The target is a LytTR family transcriptional regulator from Phaeodactylibacter luteus.

Target sequence: MSKTKTGFSTDLQTCAMKTILLKGASRLNSLRPVPGKAPAKVAFPVMEGLLFRKPADILYLQAEGNYTSIWFKDGSRTLLSQNLRHTERLLHGRAEFVRVHRSHTVNLTCLERYVRGRNAYVVLDNGQEIPVAQARRSEFWQTLRDYFSVE

Starting binder sequence: MTLEEARARLRELEELKKRLIRMLKEIAARPFSSGGRAAELYRRIENVLGKAHQAASRLEFRIEREYGDQ

Here is the predicted structure of the unmutated complex.
């Protein structure tokens, strides 16, 4: 995946995808997106521009006032120029991203463990522990059962 | 540590994060953001911000666990 780190500046000119989307509005019949297909990368606003990353690379999101930190599986972190709520909208339609705390949204595909109880928390694949807010525990449990088909 | 000490430490971390974010915004506003020295400084500040952010988050969770709705 990360074969073209320096190539991302040239990938900022992926005009083919923008052109398809823009011209799709005017010529929908000939450039219609295939149902179920979405761009592999999402554009996240950062202070210096846009960061293009695959949602599969995301470990979790963390609110920081009016900003959001994206924590990636490779251990890196990037500060986004928008809040958690807006950032979650960029990930709309992806069931693996679930808010567990007012300040944290986790990627379910990165869960190692969920520990239930009075102080419920998840453990991510990198060993990090994130509490599940008390008010969200029932909904989160149901979400886990649905996502992982737990009976 | 006491709740007051934890909250004071959290305020210090929050002020540090605000200062670091301001520095990142200033660097990002420069016309040559891809310059070697500026890009290196941005990366270093963002690394420090990440550590401060994690420390603040761990402290918030600790306060919540020990003094929150329990």
């Amino acid at each position: 995946m990360s074969k073209t780190k320096t190539g991302f500046s040239t990938d900022l000119q992926t005009c083919a995808m923008k052109t398809i989307l823009l011209k799709g509005a005017s010529r929908l019949n000939s450039l219609r997106p295939v149902p179920g297909k979405a761009p592999a990368k999402v554009a996240f606003p950062v202070m210096e521009g846009l960061l293009f990353r695959k949602p599969a690379d995301i470990l979790y999101l963390q609110a920081e006032g009016n900003y959001t930190s994206i924590w990636f599986k490779d251990g890196s972190r990037t500060l986004l120029s928008q809040n958690l709520r807006h950032t979650e909208r960029l990930l709309h339609g992806r069931a693996e991203f679930v808010r567990v705390h007012r300040s944290h949204t986790v990627n379910l595909t990165c869960l190692e463990r969920y520990v239930r109880g009075r102080n419920a928390y998840v453990v991510l694949d990198n060993g990090q522990e994130i509490p599940v807010a008390q008010a969200r525990r029932s909904e989160f449990w149901q979400t886990l059962r649905d996502y992982f088909s737990v009976e | 540590m006491t709740l007051e000490e934890a909250r004071a430490r959290l305020r210090e971390l929050e002020e540090l994060k605000k200062r670091l974010i301001r520095m990142l915004k200033e660097i990002a506003a420069r016309p040559f953001s891809s310059g070697g020295r500026a890009a290196e400084l941005y990366r270093r500040i963002e690394n420090v911000l990440g550590k401060a952010h994690q420390a603040a988050s761990r402290l918030e969770f600790r306060i919540e666990r020990e003094y929150g709705d329990q």

All structures and binding changes here are computed predictions, not laboratory observations.

Q: With K to N at position 25 and Q to E at position 54, does the binder hold more tightly than the starting design, our first baseline?

A: No, it is predicted to be weaker. Binder K25 originally rests against target M47, while binder Q54 hydrogen-bonds to target Y60 and lies against W71. The variant cannot be placed reliably, so its contacts offer no explanation.

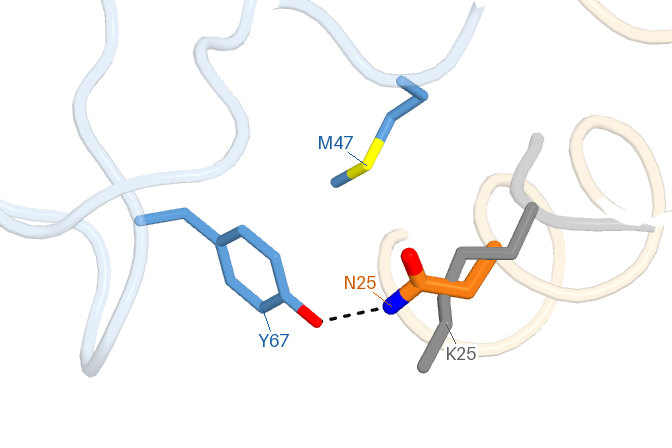
K to N at position 25, with the old side chain gray, the new one orange, and target M47 and Y67 blue. The close-ups each come from a single predicted structure, whose polar contacts are dashed; the discussion ignores those that don't recur across predictions.

Q: Say we put L to D at position 49 into the binder. Gain, loss, or no real change?

A: A large predicted gain, and this design becomes the baseline. Leucine's packing against target R77 and L79 gives way to a salt bridge with R77, which binder E46 gives up. The new pairing and added contacts from binder Y42 and H53 may outweigh the like charge of nearby target E64, at least in this setting.

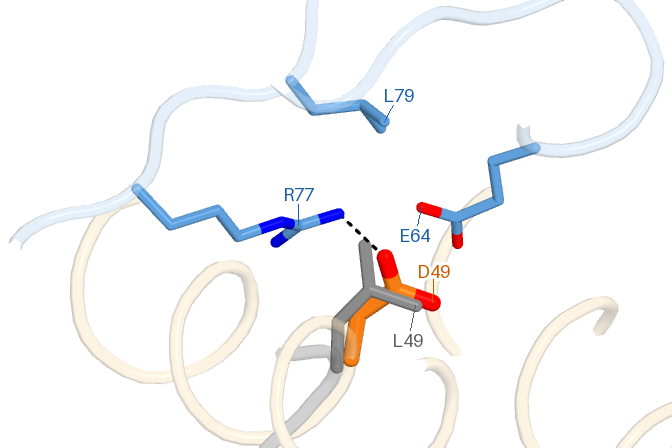
L to D at position 49, with target E64, R77 and L79.

Q: Weaker or stronger: the binder with A to S at position 28 and E to N at position 64?

A: Much weaker, by prediction. Binder A28 nestles against target M47 and E48, whereas serine only grazes M47. Neutral asparagine loses the glutamate's hydrogen bond to target H101 and salt bridge to R102. Either substitution could be responsible.

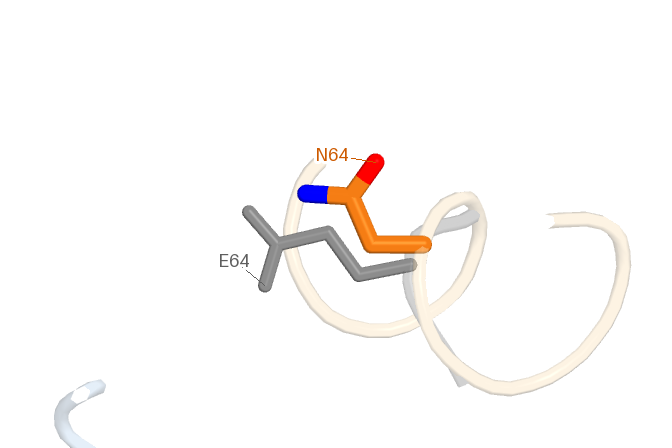
E to N at position 64, with the old binder overlaid on the new pose.

Q: Do G to A at position 50 and H to R at position 53 disrupt association with the target?

A: Yes, severely in the prediction, and no dependable complex emerges. In the baseline, binder G50 skims target W71 and R77, and binder H53 hydrogen-bonds to target Q62 and the A63 backbone. Enlarging both residues may crowd this patch.

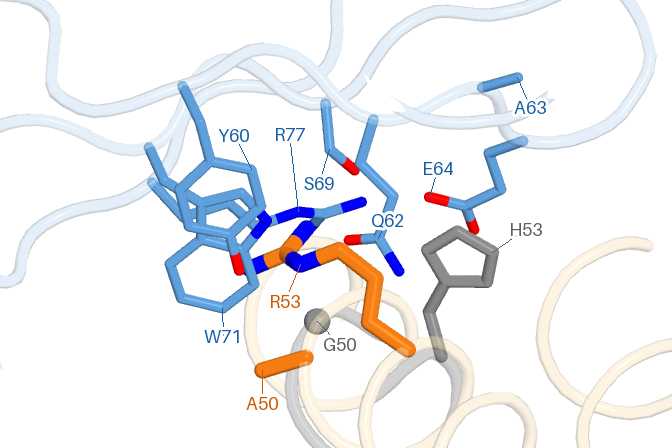
G to A at position 50 and H to R at position 53, overlaid on the earlier pose near target Q62, A63, W71 and R77.

Q: Claim: a design with K to Q at position 17 and Y to K at position 42 binds about as well as the baseline. True or false?

A: False; it is predicted to bind worse. Binder Q17 keeps little of the lysine's contact with target E64. Binder K42 forms a salt bridge with target E48, but the tyrosine's hydrogen bond and its packing against target M47 and E48 are gone. The new charge pair apparently does not cover the combined losses.

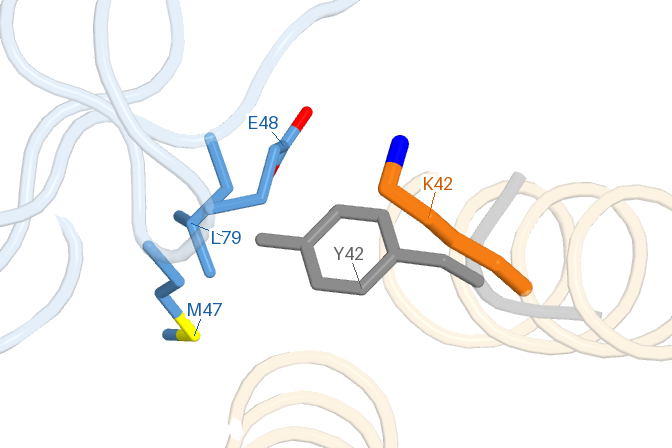
Y to K at position 42, with target M47, E48 and L79.

Q: Does F to G at position 61 do anything to binding at all?

A: Yes, it greatly weakens predicted binding. The phenylalanine ring sits against target H101, H104 and P131, and glycine has no side chain to take its place. Binder E64 also loses its links to target H101 and R102, suggesting that the ring anchors this end of the second helix.

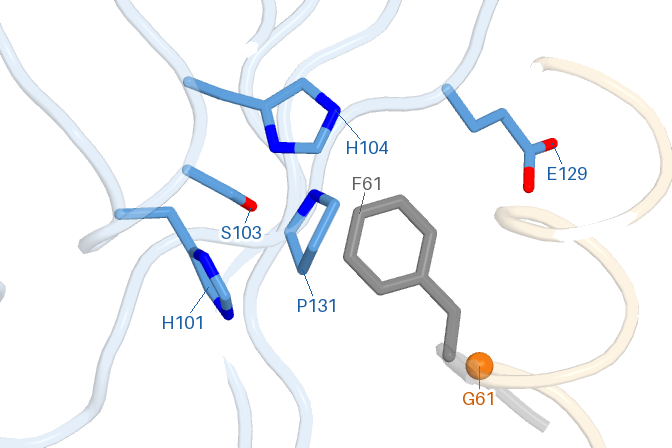
F to G at position 61, with target H101, H104 and P131.

Q: Is the design with E to R at position 46 and H to F at position 53 a stronger binder than the baseline?

A: No, it is computed to be far weaker, with no trustworthy placement. Binder E46 makes backbone-mediated hydrogen bonds with target R77 and L79, so an arginine here might be repelled by R77. Phenylalanine also lacks the ring nitrogens that let histidine hydrogen-bond. The two effects cannot be separated.

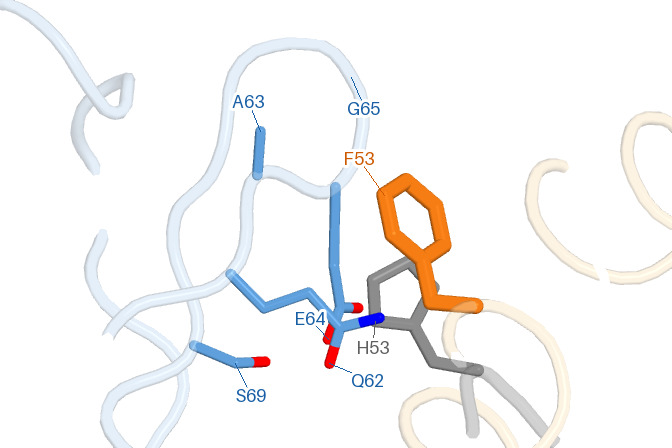
H to F at position 53, with target Q62, A63, E64 and S69.

Q: Say we introduce R to S at position 30 and H to A at position 53. Gain, loss, or no real change?

A: A predicted gain, and both substitutions enter the baseline. Binder A53 hydrogen-bonds through its backbone to target Q62 and still touches target E64, while binder D49 now also packs against target R77. The smaller side chain may allow a closer fit. Position 30, in a loop, has no lasting target contact before or after, though it could contribute indirectly.

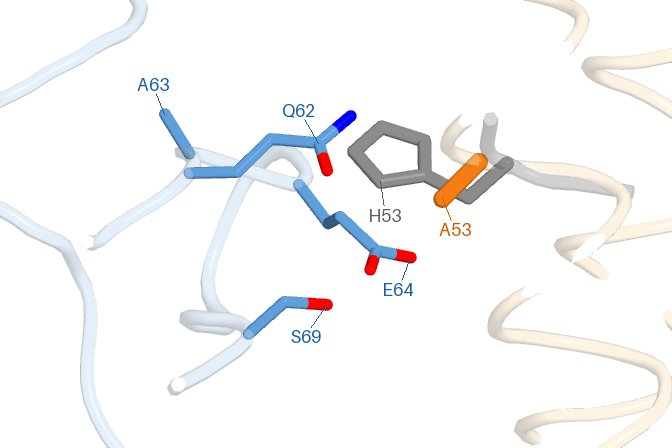
H to A at position 53, with target Q62, A63, E64 and S69.

Q: Weaker or stronger: the binder with I to A at position 21?

A: Far weaker, as modelled. From the first helix, isoleucine reaches target Y67 and L79. Alanine holds neither, and binder L24 also slips off target M47. This hydrophobic patch seems to need more than a methyl group to cover it.

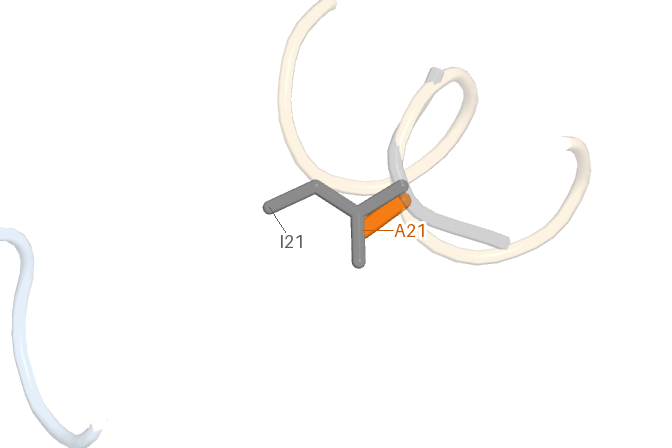
I to A at position 21, with the old binder overlaid on the new pose.

Q: Do G to A at position 50 and A to R at position 53 disrupt association?

A: Yes, predicted association suffers badly, and the binder has no well-defined position. Two small residues, facing target W71 and R77 and target Q62 and E64 respectively, both grow. Crowding is again plausible, but this is the same pair of replacements as before, so neither can be singled out.

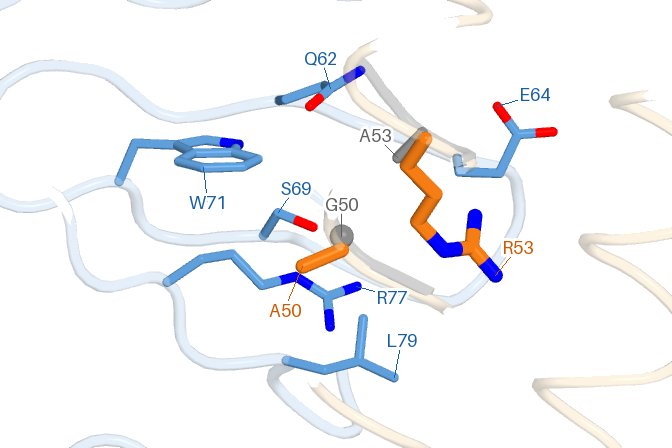
G to A at position 50 and A to R at position 53, with target Q62, E64, W71 and R77.

Q: Claim: a design with D to L at position 49 and A to H at position 53 roughly matches the baseline. True or false?

A: False; it is expected to bind far worse. Both substitutions restore starting residues. Leucine touches target L79 but gives up the salt bridge to R77. Histidine hydrogen-bonds to target Q62, E64 and W71, yet binder L24 and F61 lose contact with target M47 and H101, respectively. The extra hydrogen bonds may come at the expense of overall fit.

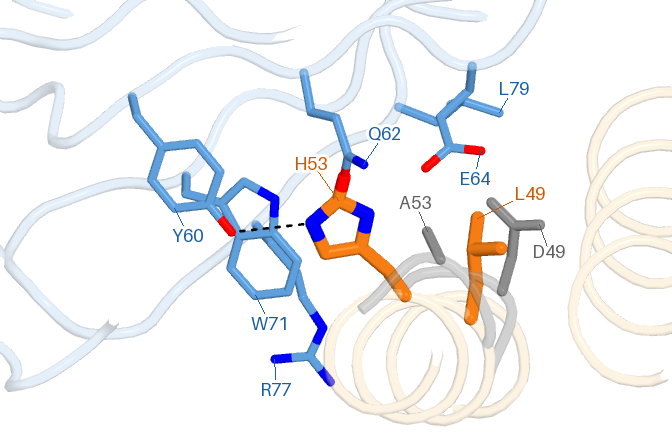
D to L at position 49 and A to H at position 53, with target Q62, E64, W71, R77 and L79.

Q: Do D to R at position 49 and E to M at position 64 affect binding at all?

A: Yes, they sharply weaken it in the prediction. Arginine moves the salt bridge from target R77 to target E64 and also reaches S69 and L79, while binder E46 and A53 each lose a backbone hydrogen bond. Methionine trades polar links with target H101 and R102 for contact with N119. The new contacts seem poor compensation.

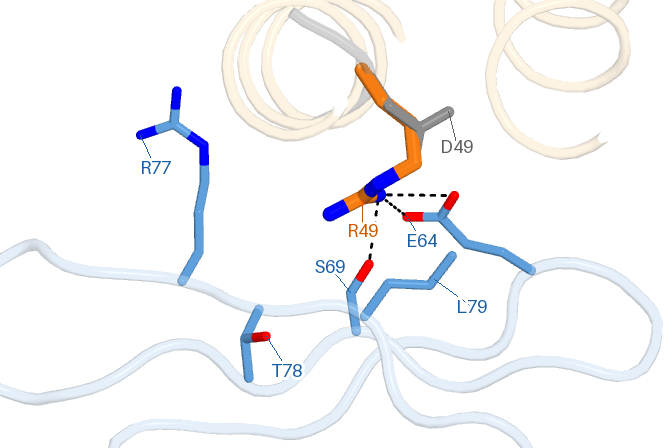
D to R at position 49, with target E64, S69, R77 and L79.

Q: Is the design with F to M at position 61 and R to E at position 65 stronger than the baseline?

A: No, its predicted binding is much weaker. Methionine still meets target H101, H104 and P131 but misses I130, and binder S57 loses its hydrogen bond to target Q62. Position 65 only brushes target N119 either way. A flexible chain may fill the site less well than a ring, though the charge reversal could also matter.

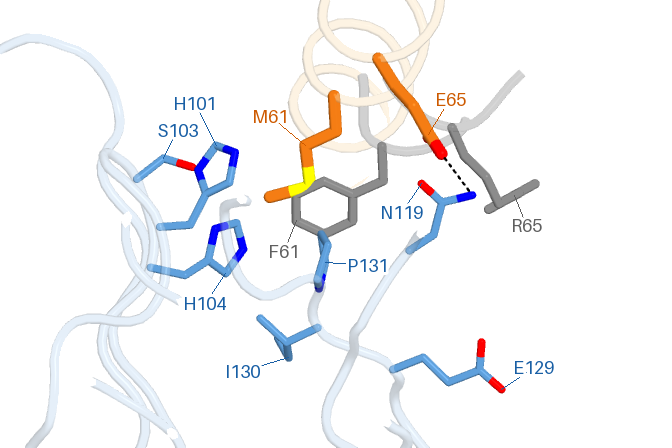
F to M at position 61 and R to E at position 65, with target H101, H104, N119, I130 and P131.

Q: Say we make E to M at position 64 by itself. Gain, loss, or no real change?

A: A predicted loss. Methionine lies against target N119 and hydrogen-bonds to it through the backbone, but the glutamate's links to target H101 and R102 vanish. Binder F61 also shifts from target H101 and H104 toward Y121 and E129. The carboxylate probably helps keep this region aligned. The loss is milder than when arginine is also present at position 49, implying that the arginine adds its own cost.

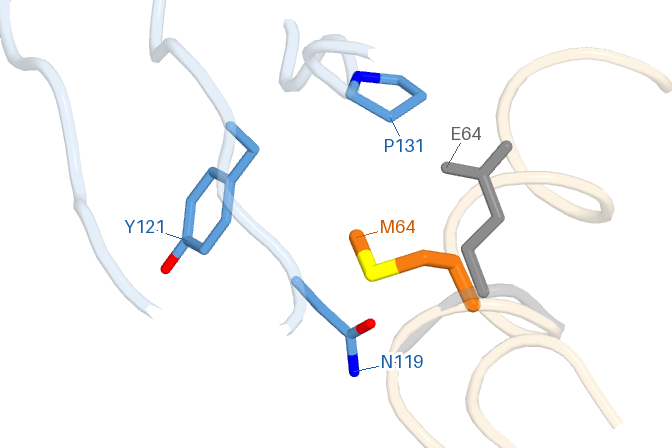
E to M at position 64, with the old binder overlaid on the new pose near target N119, Y121 and P131.

Q: Weaker or stronger: the binder with E to D at position 46 and E to D at position 60?

A: Far weaker by prediction, with no convincing bound arrangement. In the baseline, binder E46 runs along target R77, T78 and L79, while binder E60 just reaches target R102. Both substitutions keep the charge and shorten the side chain by one carbon. The contacts do not explain so large a drop.

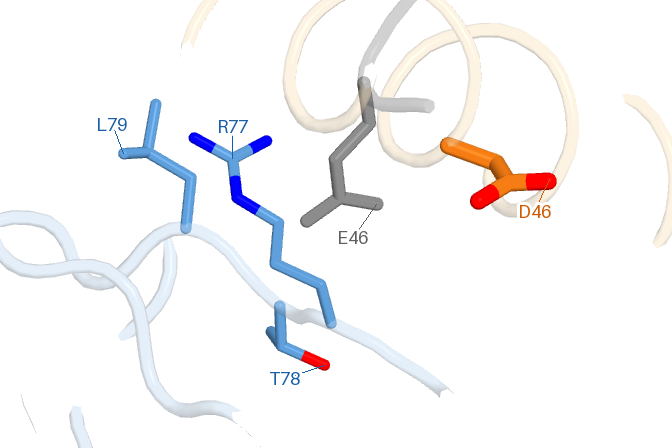
E to D at position 46, overlaid on the earlier pose near target R77, T78 and L79.

Q: Does Q to S at position 54 disrupt association?

A: No, predicted association is about the same, and the baseline keeps glutamine. Serine loses the packing against target W71 and only grazes Q62, and binder S57 stops hydrogen-bonding to target Q62. These contacts appear dispensable here.

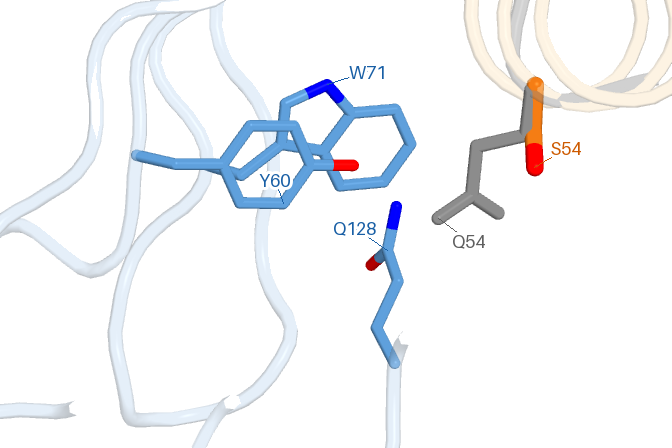
Q to S at position 54, with target Y60, W71 and Q128.

Q: Claim: a design with E to D at position 46 and D to L at position 49 binds about as well as the baseline. True or false?

A: False; it is predicted to bind better, and both substitutions are kept. Binder D46 takes over the salt bridge to target R77 while retaining the backbone hydrogen bond, and leucine rests against target R77 and L79. Binder K25 and Q54 gain hydrogen bonds to target Y67 and Q128, respectively. Each substitution appeared earlier in a losing pair, so the benefit may lie in their combination: one supplies the charge and the other the nonpolar surface.

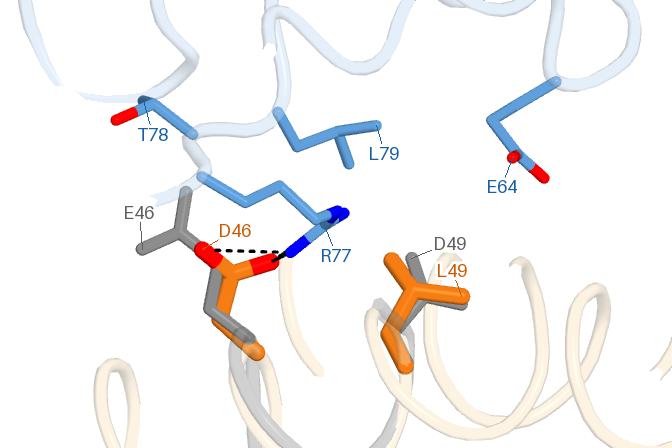
E to D at position 46 and D to L at position 49, with target E64, R77, T78 and L79.

That design is the best overall: MTLEEARARLRELEELKKRLIRMLKEIAASPFSSGGRAAELYRRIDNVLGKAAQAASRLEFRIEREYGDQ

It differs from the start by R to S at position 30, E to D at position 46 and H to A at position 53. Its predicted binding is far better than the starting design's, and its interface is modelled with confidence.

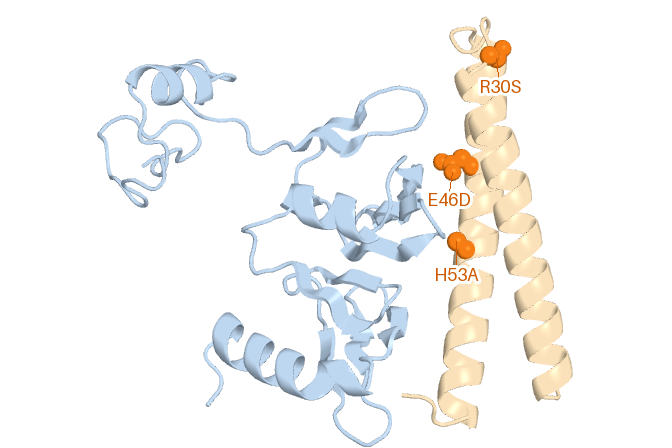
The final complex, with the target pale blue, the binder pale orange, and side chains that differ from the start as orange spheres.

The predictions favor a binder that offers target R77 an aspartate, best placed at position 46 with leucine beside it at 49. Small residues suit the middle of the second helix, with glycine at 50 and alanine at 53. Farther along, phenylalanine at 61 covers target H101, H104, I130 and P131, and glutamate at binder position 64 pairs with target H101 and R102. Binder E60 also forms a salt bridge with target R102 in the final model.

On the first helix, the predictions favor a sizeable hydrophobic residue at 21, against target Y67. Binder K25, A28 and Y42 surround target M47, and binder K17 pairs with target E64, although these four are tested only in double substitutions. Position 54 tolerates serine.

The predictions argue against stripping the side chain at 21 or 61 and against removing the acid at binder position 64. Less certainly, because the evidence comes from paired substitutions, they also disfavor arginine at 46 or 49, near target R77, and added bulk at 50 and 53.